# Mutating a nanobody against a Corynebacterium globin

The target is a globin from Corynebacterium: MYEALGGDAFFRRLVSGFYQQVRKDDLIGPMYPEDDWDGAEDRLRWFLAQYWGGPTTYNEQRGAPMLRRRHLPYPIGMAEAERWLELMNRSLDQFTAEELNEEQRGALVNHMERVAYMTINQPGEHPGMPTKRNLL

The starting nanobody, numbered sequentially along its chain: EVQLQESGGGLVQAGGSLRLSCAASGSSISDRFLGWYRQAPGKQREVVAVILRDGEIFYVDSVKGRFTISRDNAKNTVYLQMNSLKPEDTAVYYCNVKSRSRFNDGEWGKGTLVTVSS

Predicted complex (target, then binder):
């Protein structure tokens, strides 16, 4: 799926469009430190690319100090997850039907829904509990 | 096109229980993102409980352990069992079914009023 979507260029456009909105959002924008916007874009782009069969950069970089600089200072509830998904859906709207068909979009949206809601159930650095359902 | 009809709202004393139903027609809900939302007077609509497309369930913290969302595929109906009700739960409750390829608002029911007296 990664190559069928256009590879890295697709995920760069998607994530850039998403964070342009997040910076301005009154609910989830404040959750990000001002000096970590580029890091946030890189991490999400690497994560999505790897999930869809692209490069394994996300796994290779997970322990690096730059990736660890970023943590959310606020608890993430369902309202934040829904706002996150709303803004991602708006970023998906930038693509034409030729660039992103309905089946591809449905697959991306289904995965993003799981990611957003699993974040609610995975608190902090030490969640302490294994789960049987790990979407990542 | 999915059409939704909520029922089961009413007046109940604190500590009581109600069961909301959302009957769907027009298409199956078995593989859809389903949710119950509520809107208290003067407030924005907020999410209460969802069933993801794969069947995984999530609740807002304020209702965990008290509310249970479920689905009956044979009746094409989604439910919200509400136990240990509090005055803070007073709201119009809405059922929602997301579209298959978008997170945007899909189809909404007309809502059912739940009033919890102290």
């Amino acid at each position: 799926m990664y190559e069928a979507l256009g590879g890295d260029a697709f995920f760069r456009r998607l994530v850039s469009g998403f964070y342009q909105q997040v910076r301005k959002d009154d609910l989830i924008g404040p959750m990000y430190p001002e000096d970590d916007w580029d890091g946030a874009e890189d991490r999400l782009r690497w994560f999505l690319a790897q999930y869809w069969g692209g490069p394994t950069t996300y796994n290779e970089q997970r322990g690096a100090p730059m990736l660890r600089r970023r943590h959310l200072p606020y608890p993430i509830g369902m309202a934040e997850a829904e706002r996150w998904l709303e803004l991602m859906n708006r970023s998906l709207d930038q693509f034409t039907a030729e660039e992103l068909n309905e089946e591809q979009r449905g697959a991306l949206v289904n995965h993003m829904e799981r990611v957003a809601y699993m974040t609610i159930n995975q608190p902090g650095e030490h969640p302490g509990m294994p789960t049987k359902r790990n979407l990542l | 096109e999915v059409q939704l009809q909520e029922s089961g709202g009413g007046l109940v004393q604190a500590g009581g229980s109600l069961r909301l139903s959302c009957a769907a027609s027009g298409s199956s809900i078995s593989d859809r993102f389903l949710g119950w939302y509520r809107q208290a007077p003067g407030k924005q609509r907020e999410v209460v409980a969802v069933i993801l497309r794969d069947g995984e369930i999530f609740y807002v913290d304020s209702v965990k352990g008290r509310f249970t969302i479920s689905r009956d595929n044979a009746k094409n109906t989604v439910y919200l069992q509400m136990n240990s009700l509090k005055p803070e739960d007073t709201a119009v409750y809405y059922c929602n079914v997301k579209s298959r390829s978008r997170f945007n608002d899909g189809e909404w029911g007309k809502g059912t009023l739940v009033t919890v007296s102290s």

All structures and outcomes here are computed predictions rather than measurements, and real binding may differ.

## CDR2 beside the target's Tyr117

The first mutant puts arginine in place of the binder's Leu52, which rests against the target's Tyr117. The change is predicted to lower affinity sharply. Arg52 keeps that contact and also meets the target's Arg114, so extra length and neighbouring positive charges may both count against it.

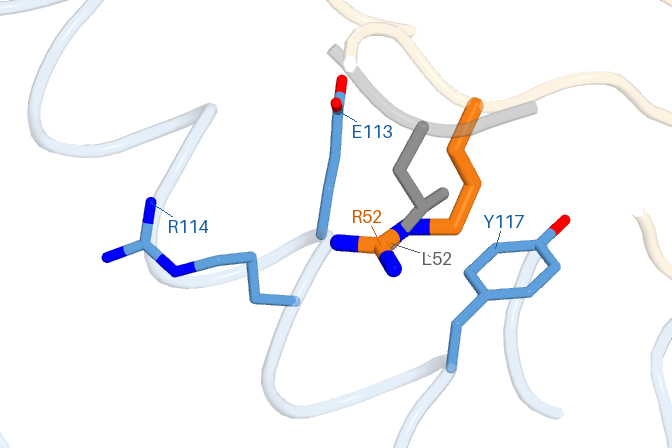
Arginine in place of Leu52 near the target's Glu113, Arg114 and Tyr117, with the old side chain gray, the new one orange and target residues blue. Dashes in these pictures mark polar contacts in a single prediction; a bond that most other predictions lack is treated as absent in the text.

Next comes tryptophan in place of Leu52, again replacing the leucine beside the target's Tyr117. In the modelled complex, this mutant seems a weaker binder than the starting design. Trp52 spans the target's Glu113, Arg114 and Tyr117, but the binder shifts and its Tyr37 loses a hydrogen bond to the target's Glu82. The ring may be too bulky for the original fit.

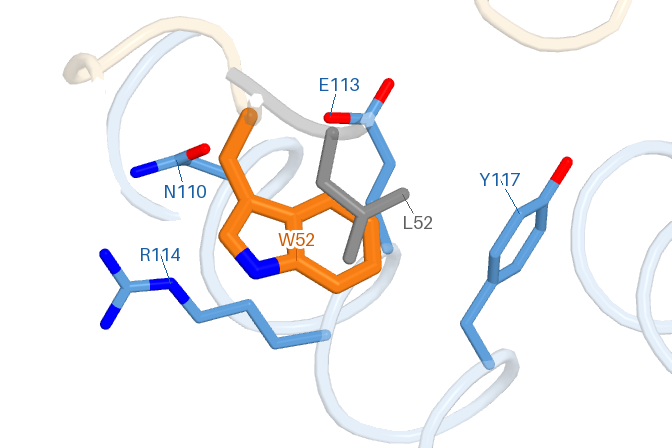
Tryptophan in place of Leu52, with the target's Asn110, Glu113, Arg114 and Tyr117.

## CDR3 and the flank of CDR2

Isoleucine in place of Glu56 comes with tyrosine in place of Phe103. The binder's Glu56 only grazes the target's Met118, while Phe103 lies against the target's Glu82, Leu85, Glu86, Asn89 and Glu113. The pair is expected to improve binding and becomes the running best. Tyr103 hydrogen-bonds to Glu82, the binder's Asn104 bonds to the backbone of Glu86, and Ile56 makes no lasting contact. The added bonds may help, but neither mutation is tested alone here.

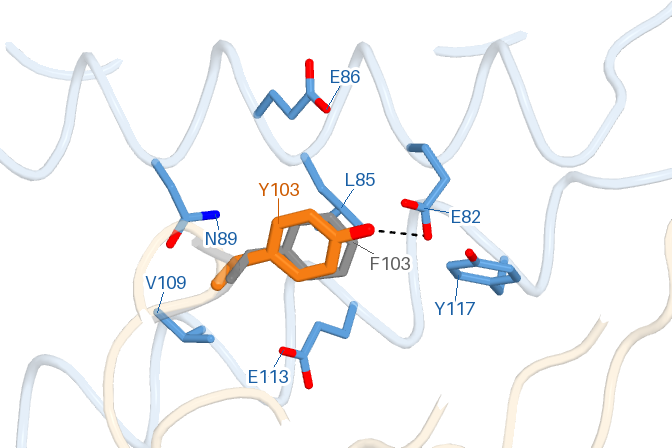
Tyrosine in place of Phe103, among target residues including Glu82, Leu85, Asn89 and Glu113.

The next mutant has arginine in place of Tyr59, which brushes the target's Met78, and valine in place of Ser101, which hydrogen-bonds to the target's Glu102. It is predicted to hold the target less well than the running best. Arg59 stays peripheral. Val101 touches the target's Glu102 and Gly106 but has no hydroxyl to bond with, and the binder's Arg102 loses its salt bridge to Glu102. These lost polar links are a plausible cause, though Arg59 may contribute.

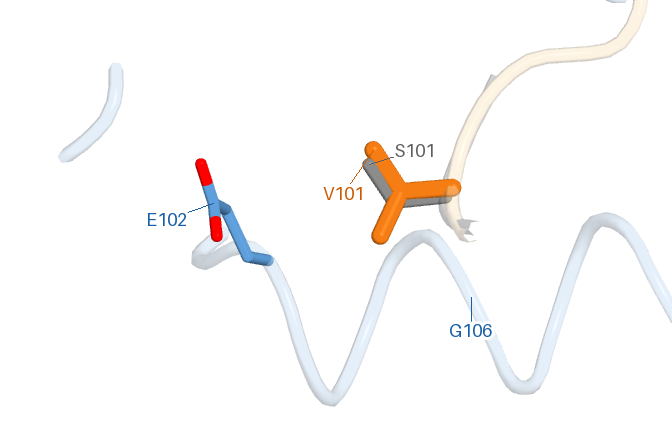
Valine in place of Ser101, with the target's Glu102 and Gly106.

Asparagine in place of Ser101, on its own, replaces the same partner of the target's Glu102. Computed binding is about level with the running best, which keeps its serine. Asn101 preserves the hydrogen bond and touches the target's Gly106, suggesting that either small polar side chain can serve.

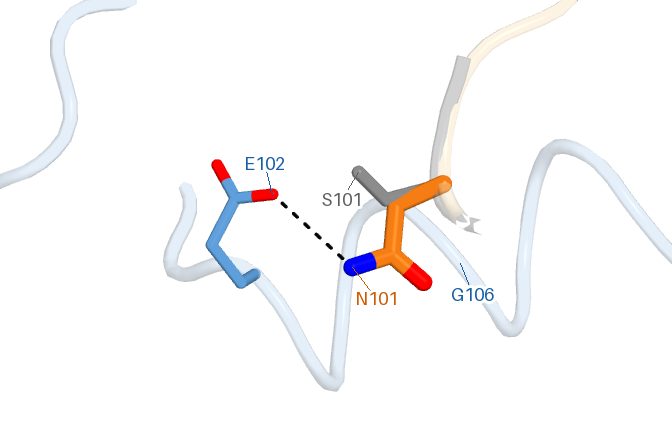
Asparagine in place of Ser101, with the target's Glu102 and Gly106.

Alanine in place of Ile57 trims a CDR2 residue that has no consistent contact with the target. This mutant is predicted to outbind the running best and takes over from it. The backbone of Ala57 hydrogen-bonds to the target's Asn121, and the binder's Phe58 reaches the target's Ile120, although Tyr103 loses its bond to the target's Glu82. A smaller side chain may let this stretch of backbone settle closer.

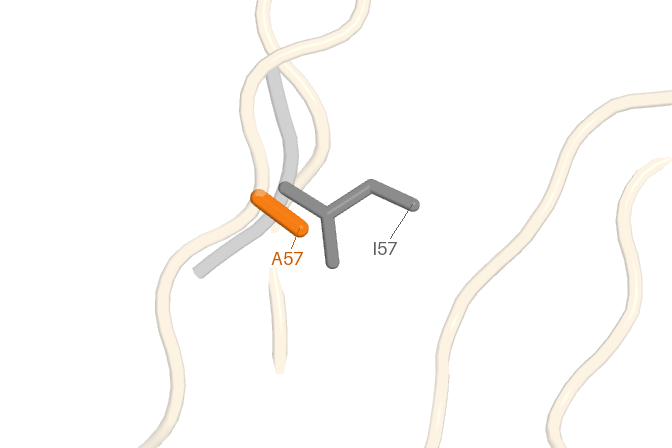
Alanine in place of Ile57, with no target residue near enough to draw.

## CDR1 and the aromatic contacts

Leucine in place of Phe33 is paired with glutamine in place of the binder's Gly106. Phe33 lies against the target's Glu113 and Tyr117, while the glycine has no steady partner. Together the mutations raise predicted affinity, and both are carried forward. Leu33 keeps the same neighbours, Gln106 finds none, and the binder's Phe58 trades the target's Ile120 for Met118. These small changes do not explain the gain.

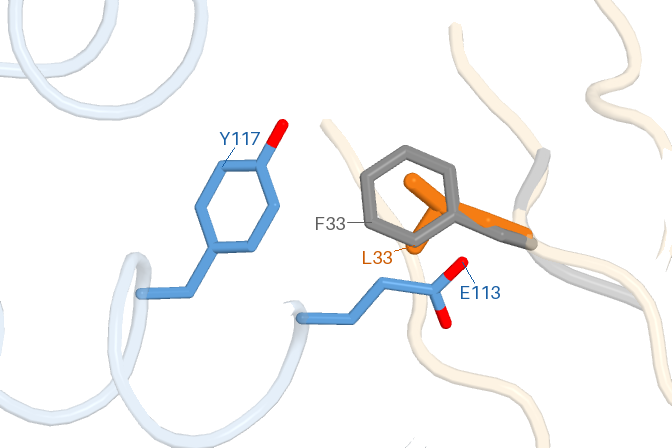
Leucine in place of Phe33, with the target's Glu113 and Tyr117.

Phenylalanine in place of Tyr103 restores the original ring at a site now touching the target's Leu85, Glu86 and Asn89. Modelled with the target, the mutant seems about as good a binder, and tyrosine stays. Phe103 retains those contacts, including a backbone hydrogen bond to Asn89, and adds the target's Glu82. The hydroxyl appears dispensable in this background.

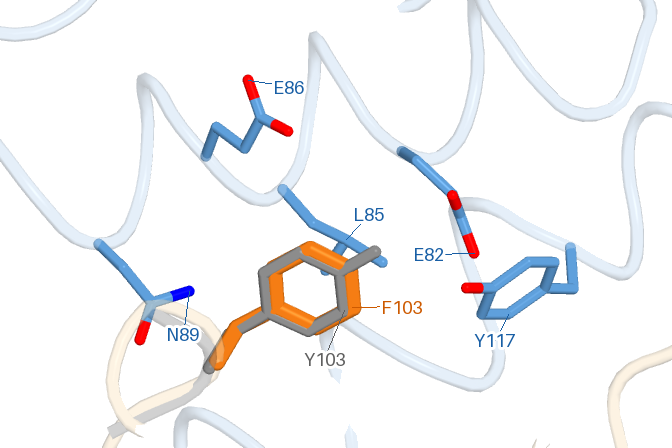
Phenylalanine in place of Tyr103, with the target's Glu82, Leu85, Glu86, Asn89 and Tyr117.

Another mutant combines asparagine in place of Arg53 with valine in place of Tyr103. Arg53 touches the target's Asn110 and forms a salt bridge with its Glu113, while Tyr103 lies along the target helix bearing Leu85 and Asn89. The pair is expected to leave the nanobody less able to bind. Asn53 only skims the target, Val103 has no stable contact, and the binder moves. Both side chains are probably too short, though their effects cannot be separated.

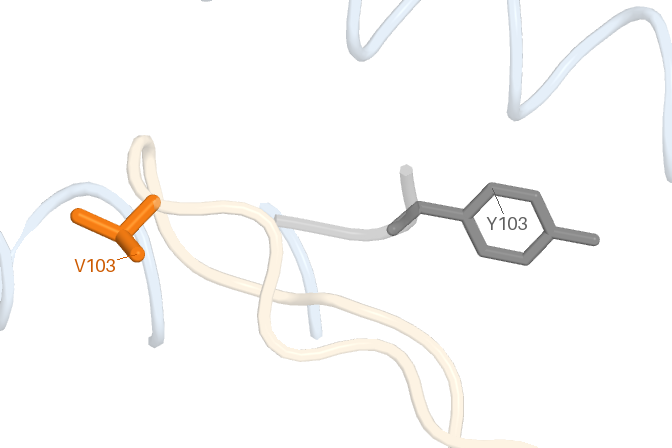
Valine in place of Tyr103, with the old binder laid onto the new pose and no target residue near enough to draw.

Arginine in place of Leu33 comes with tyrosine in place of Phe58. Leu33 touches the target's Glu113 and Tyr117, and Phe58 covers its Met78, Tyr117, Met118 and Asn121. This mutant is predicted to stick less well than the running best. Arg33 forms salt bridges with the target's Glu82 and Glu113, and Tyr58 exchanges the target's Met118 for Ile120. However, the binder shifts, its Arg53 loses the bridge to Glu113, and its Ser101 leaves the target's Arg105. The new bridges may cost more in established contacts than they return.

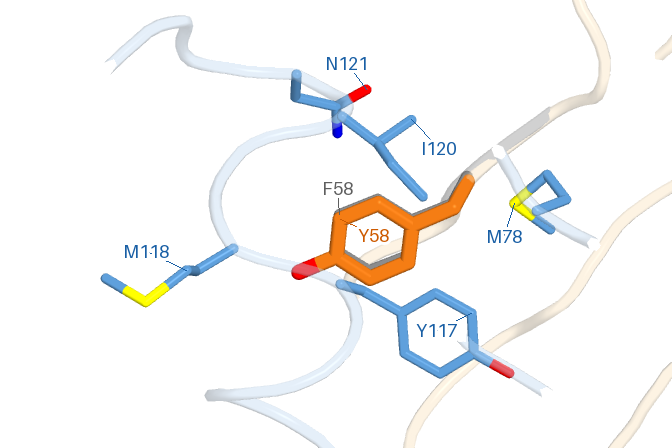
Tyrosine in place of Phe58, with the target's Met78, Tyr117, Met118, Ile120 and Asn121.

## The CDR3 arginines and the CDR2 face

Valine in place of the binder's Arg102 replaces a residue that forms a salt bridge with the target's Glu102 and lies against its like-charged Arg105. Predicted binding falls far below the running best. Val102 instead meets the target's Arg90 and Asp93 as the binder repositions, and Arg53 loses its bridge to the target's Glu113. The charge pair may have been holding CDR3 in place.

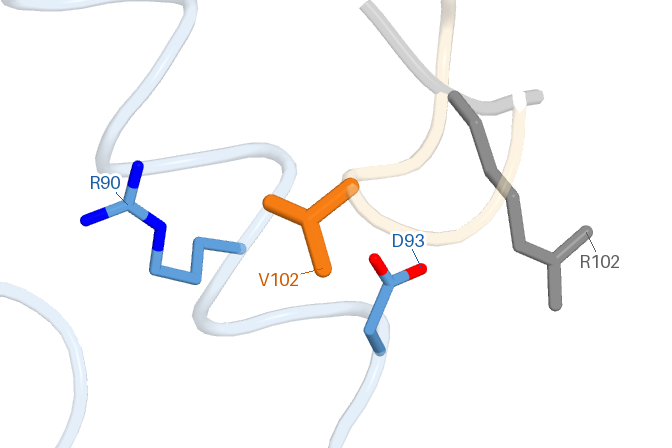
Valine in place of Arg102 near the target's Arg90 and Asp93, with the old binder laid onto the new pose.

Phenylalanine in place of Leu52 is combined with leucine in place of Tyr59. Leu52 now sits against the target's Glu113 and Arg114, and Tyr59 brushes its Met78. In the prediction, the mutant underperforms the running best. Phe52 adds contact with the target's Tyr117 while the binder's Leu33 loses it, and Leu59 has no regular partner. Crowding would fit all three larger residues tried at position 52, though Leu59 may share the blame.

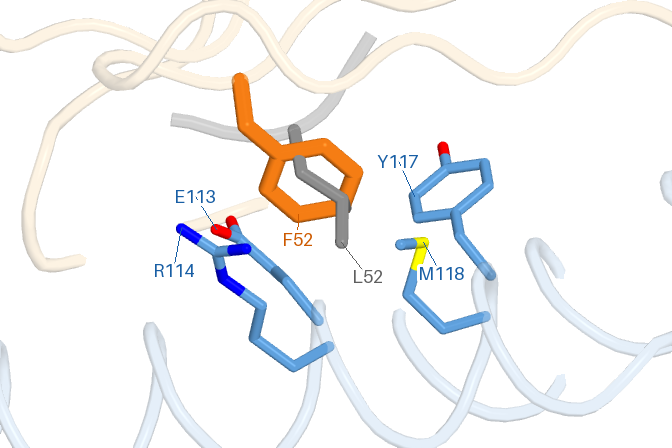
Phenylalanine in place of Leu52, with the target's Glu113, Arg114, Tyr117 and Met118.

The next mutant carries tyrosine in place of Ile56, which grazes the target's Arg114, and glutamine in place of Arg102, the partner of the target's Glu102. Computed affinity drops steeply. Tyr56 settles against the target's Arg114 and Met118, but Gln102 only just reaches its Glu86, and the binder's Tyr37 and Val47 both release the target's Glu82. As with valine, a neutral residue at 102 may leave the loop unanchored, although Tyr56 could also matter.

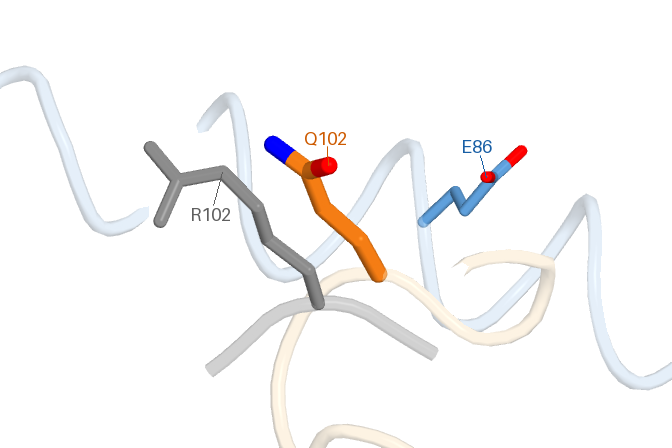
Glutamine in place of Arg102 near the target's Glu86, with the old binder laid onto the new pose.

Leucine in place of Arg100 alters a CDR3 residue in only light contact with the target's Gly106 and Val109. The modelled mutant seems a much weaker binder. Leu100 rests on Val109 and makes a backbone hydrogen bond to the target's Arg105, but the binder's Ser101 loses its bonds to the target's Glu102 and Arg105. Arg100 may matter indirectly, by supporting the loop's arrangement.

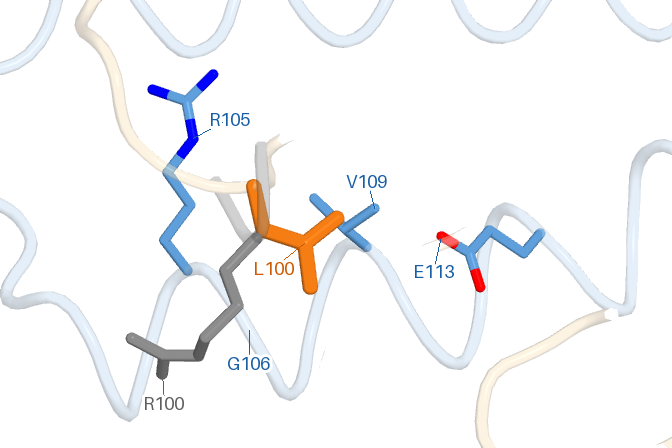
Leucine in place of Arg100 near the target's Arg105, Gly106, Val109 and Glu113, with the old binder laid onto the new pose.

Aspartate in place of Arg102 reverses the charge facing the target's Glu102 and Arg105. The mutant is expected to bind about as well as the running best, which stays unchanged. Asp102 forms a salt bridge with Arg105, despite lying near the target's Asp93, and the binder's Tyr103 gains hydrogen bonds to the target's Glu82 and Tyr117. This patch offers both charges, which may explain why arginine and aspartate fare better than valine and glutamine.

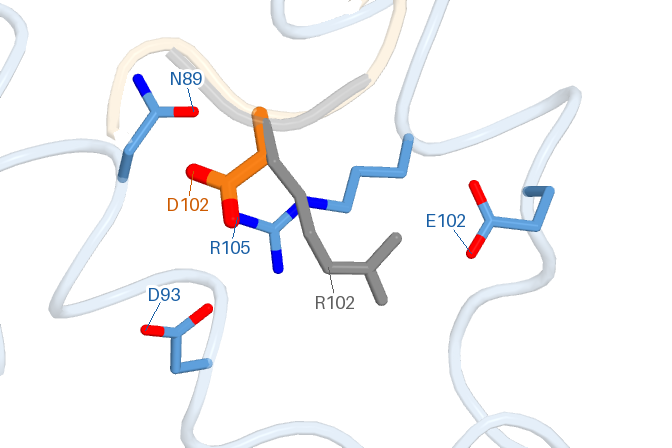
Aspartate in place of Arg102, with the target's Asn89, Asp93, Glu102 and Arg105.

## The whole interface

The overall best has leucine in place of Phe33, isoleucine in place of Glu56, alanine in place of Ile57, tyrosine in place of Phe103 and glutamine in place of Gly106. It is predicted to bind far better than the starting design, and its interface is modelled with confidence.

Its sequence is: EVQLQESGGGLVQAGGSLRLSCAASGSSISDRLLGWYRQAPGKQREVVAVILRDGIAFYVDSVKGRFTISRDNAKNTVYLQMNSLKPEDTAVYYCNVKSRSRYNDQEWGKGTLVTVSS

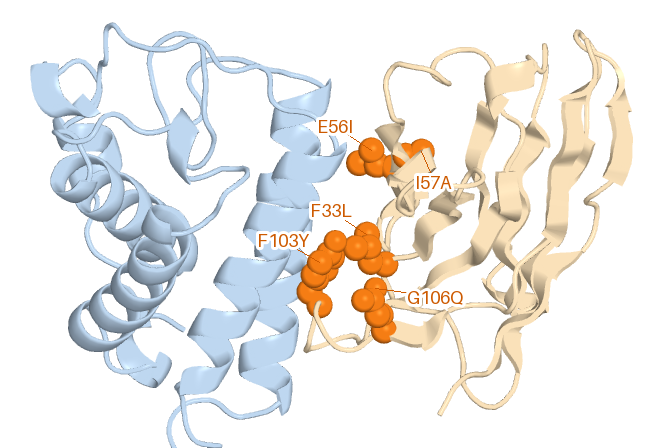
The final complex, with the target pale blue, the binder pale orange and side chains that differ from the start as orange spheres.

The predictions favor a binder that covers the target's Met78 and Tyr117 with hydrophobic side chains, here Leu33, Val47, Val50 and Phe58. Around this patch, the binder's Tyr37 hydrogen-bonds to the target's Glu82, while Arg53 and Asp54 pair with the target's Glu113 and Arg114. Leucine suits binder position 52 and alanine suits 57, although the alanine's backbone bond does not persist in the final model.

In CDR3, the predictions favor arginine at 100, a small hydrogen-bonding residue at 101, a side chain of either charge that can form a salt bridge at 102, and an aromatic ring at 103. They disfavor extra bulk at 52, leucine at 100 and neutral residues at 102. Paired mutations also argue, less firmly, against arginine at 33 and short side chains at 53 and 103. New contacts that move the binder off its established ones consistently accompany weaker predicted binding.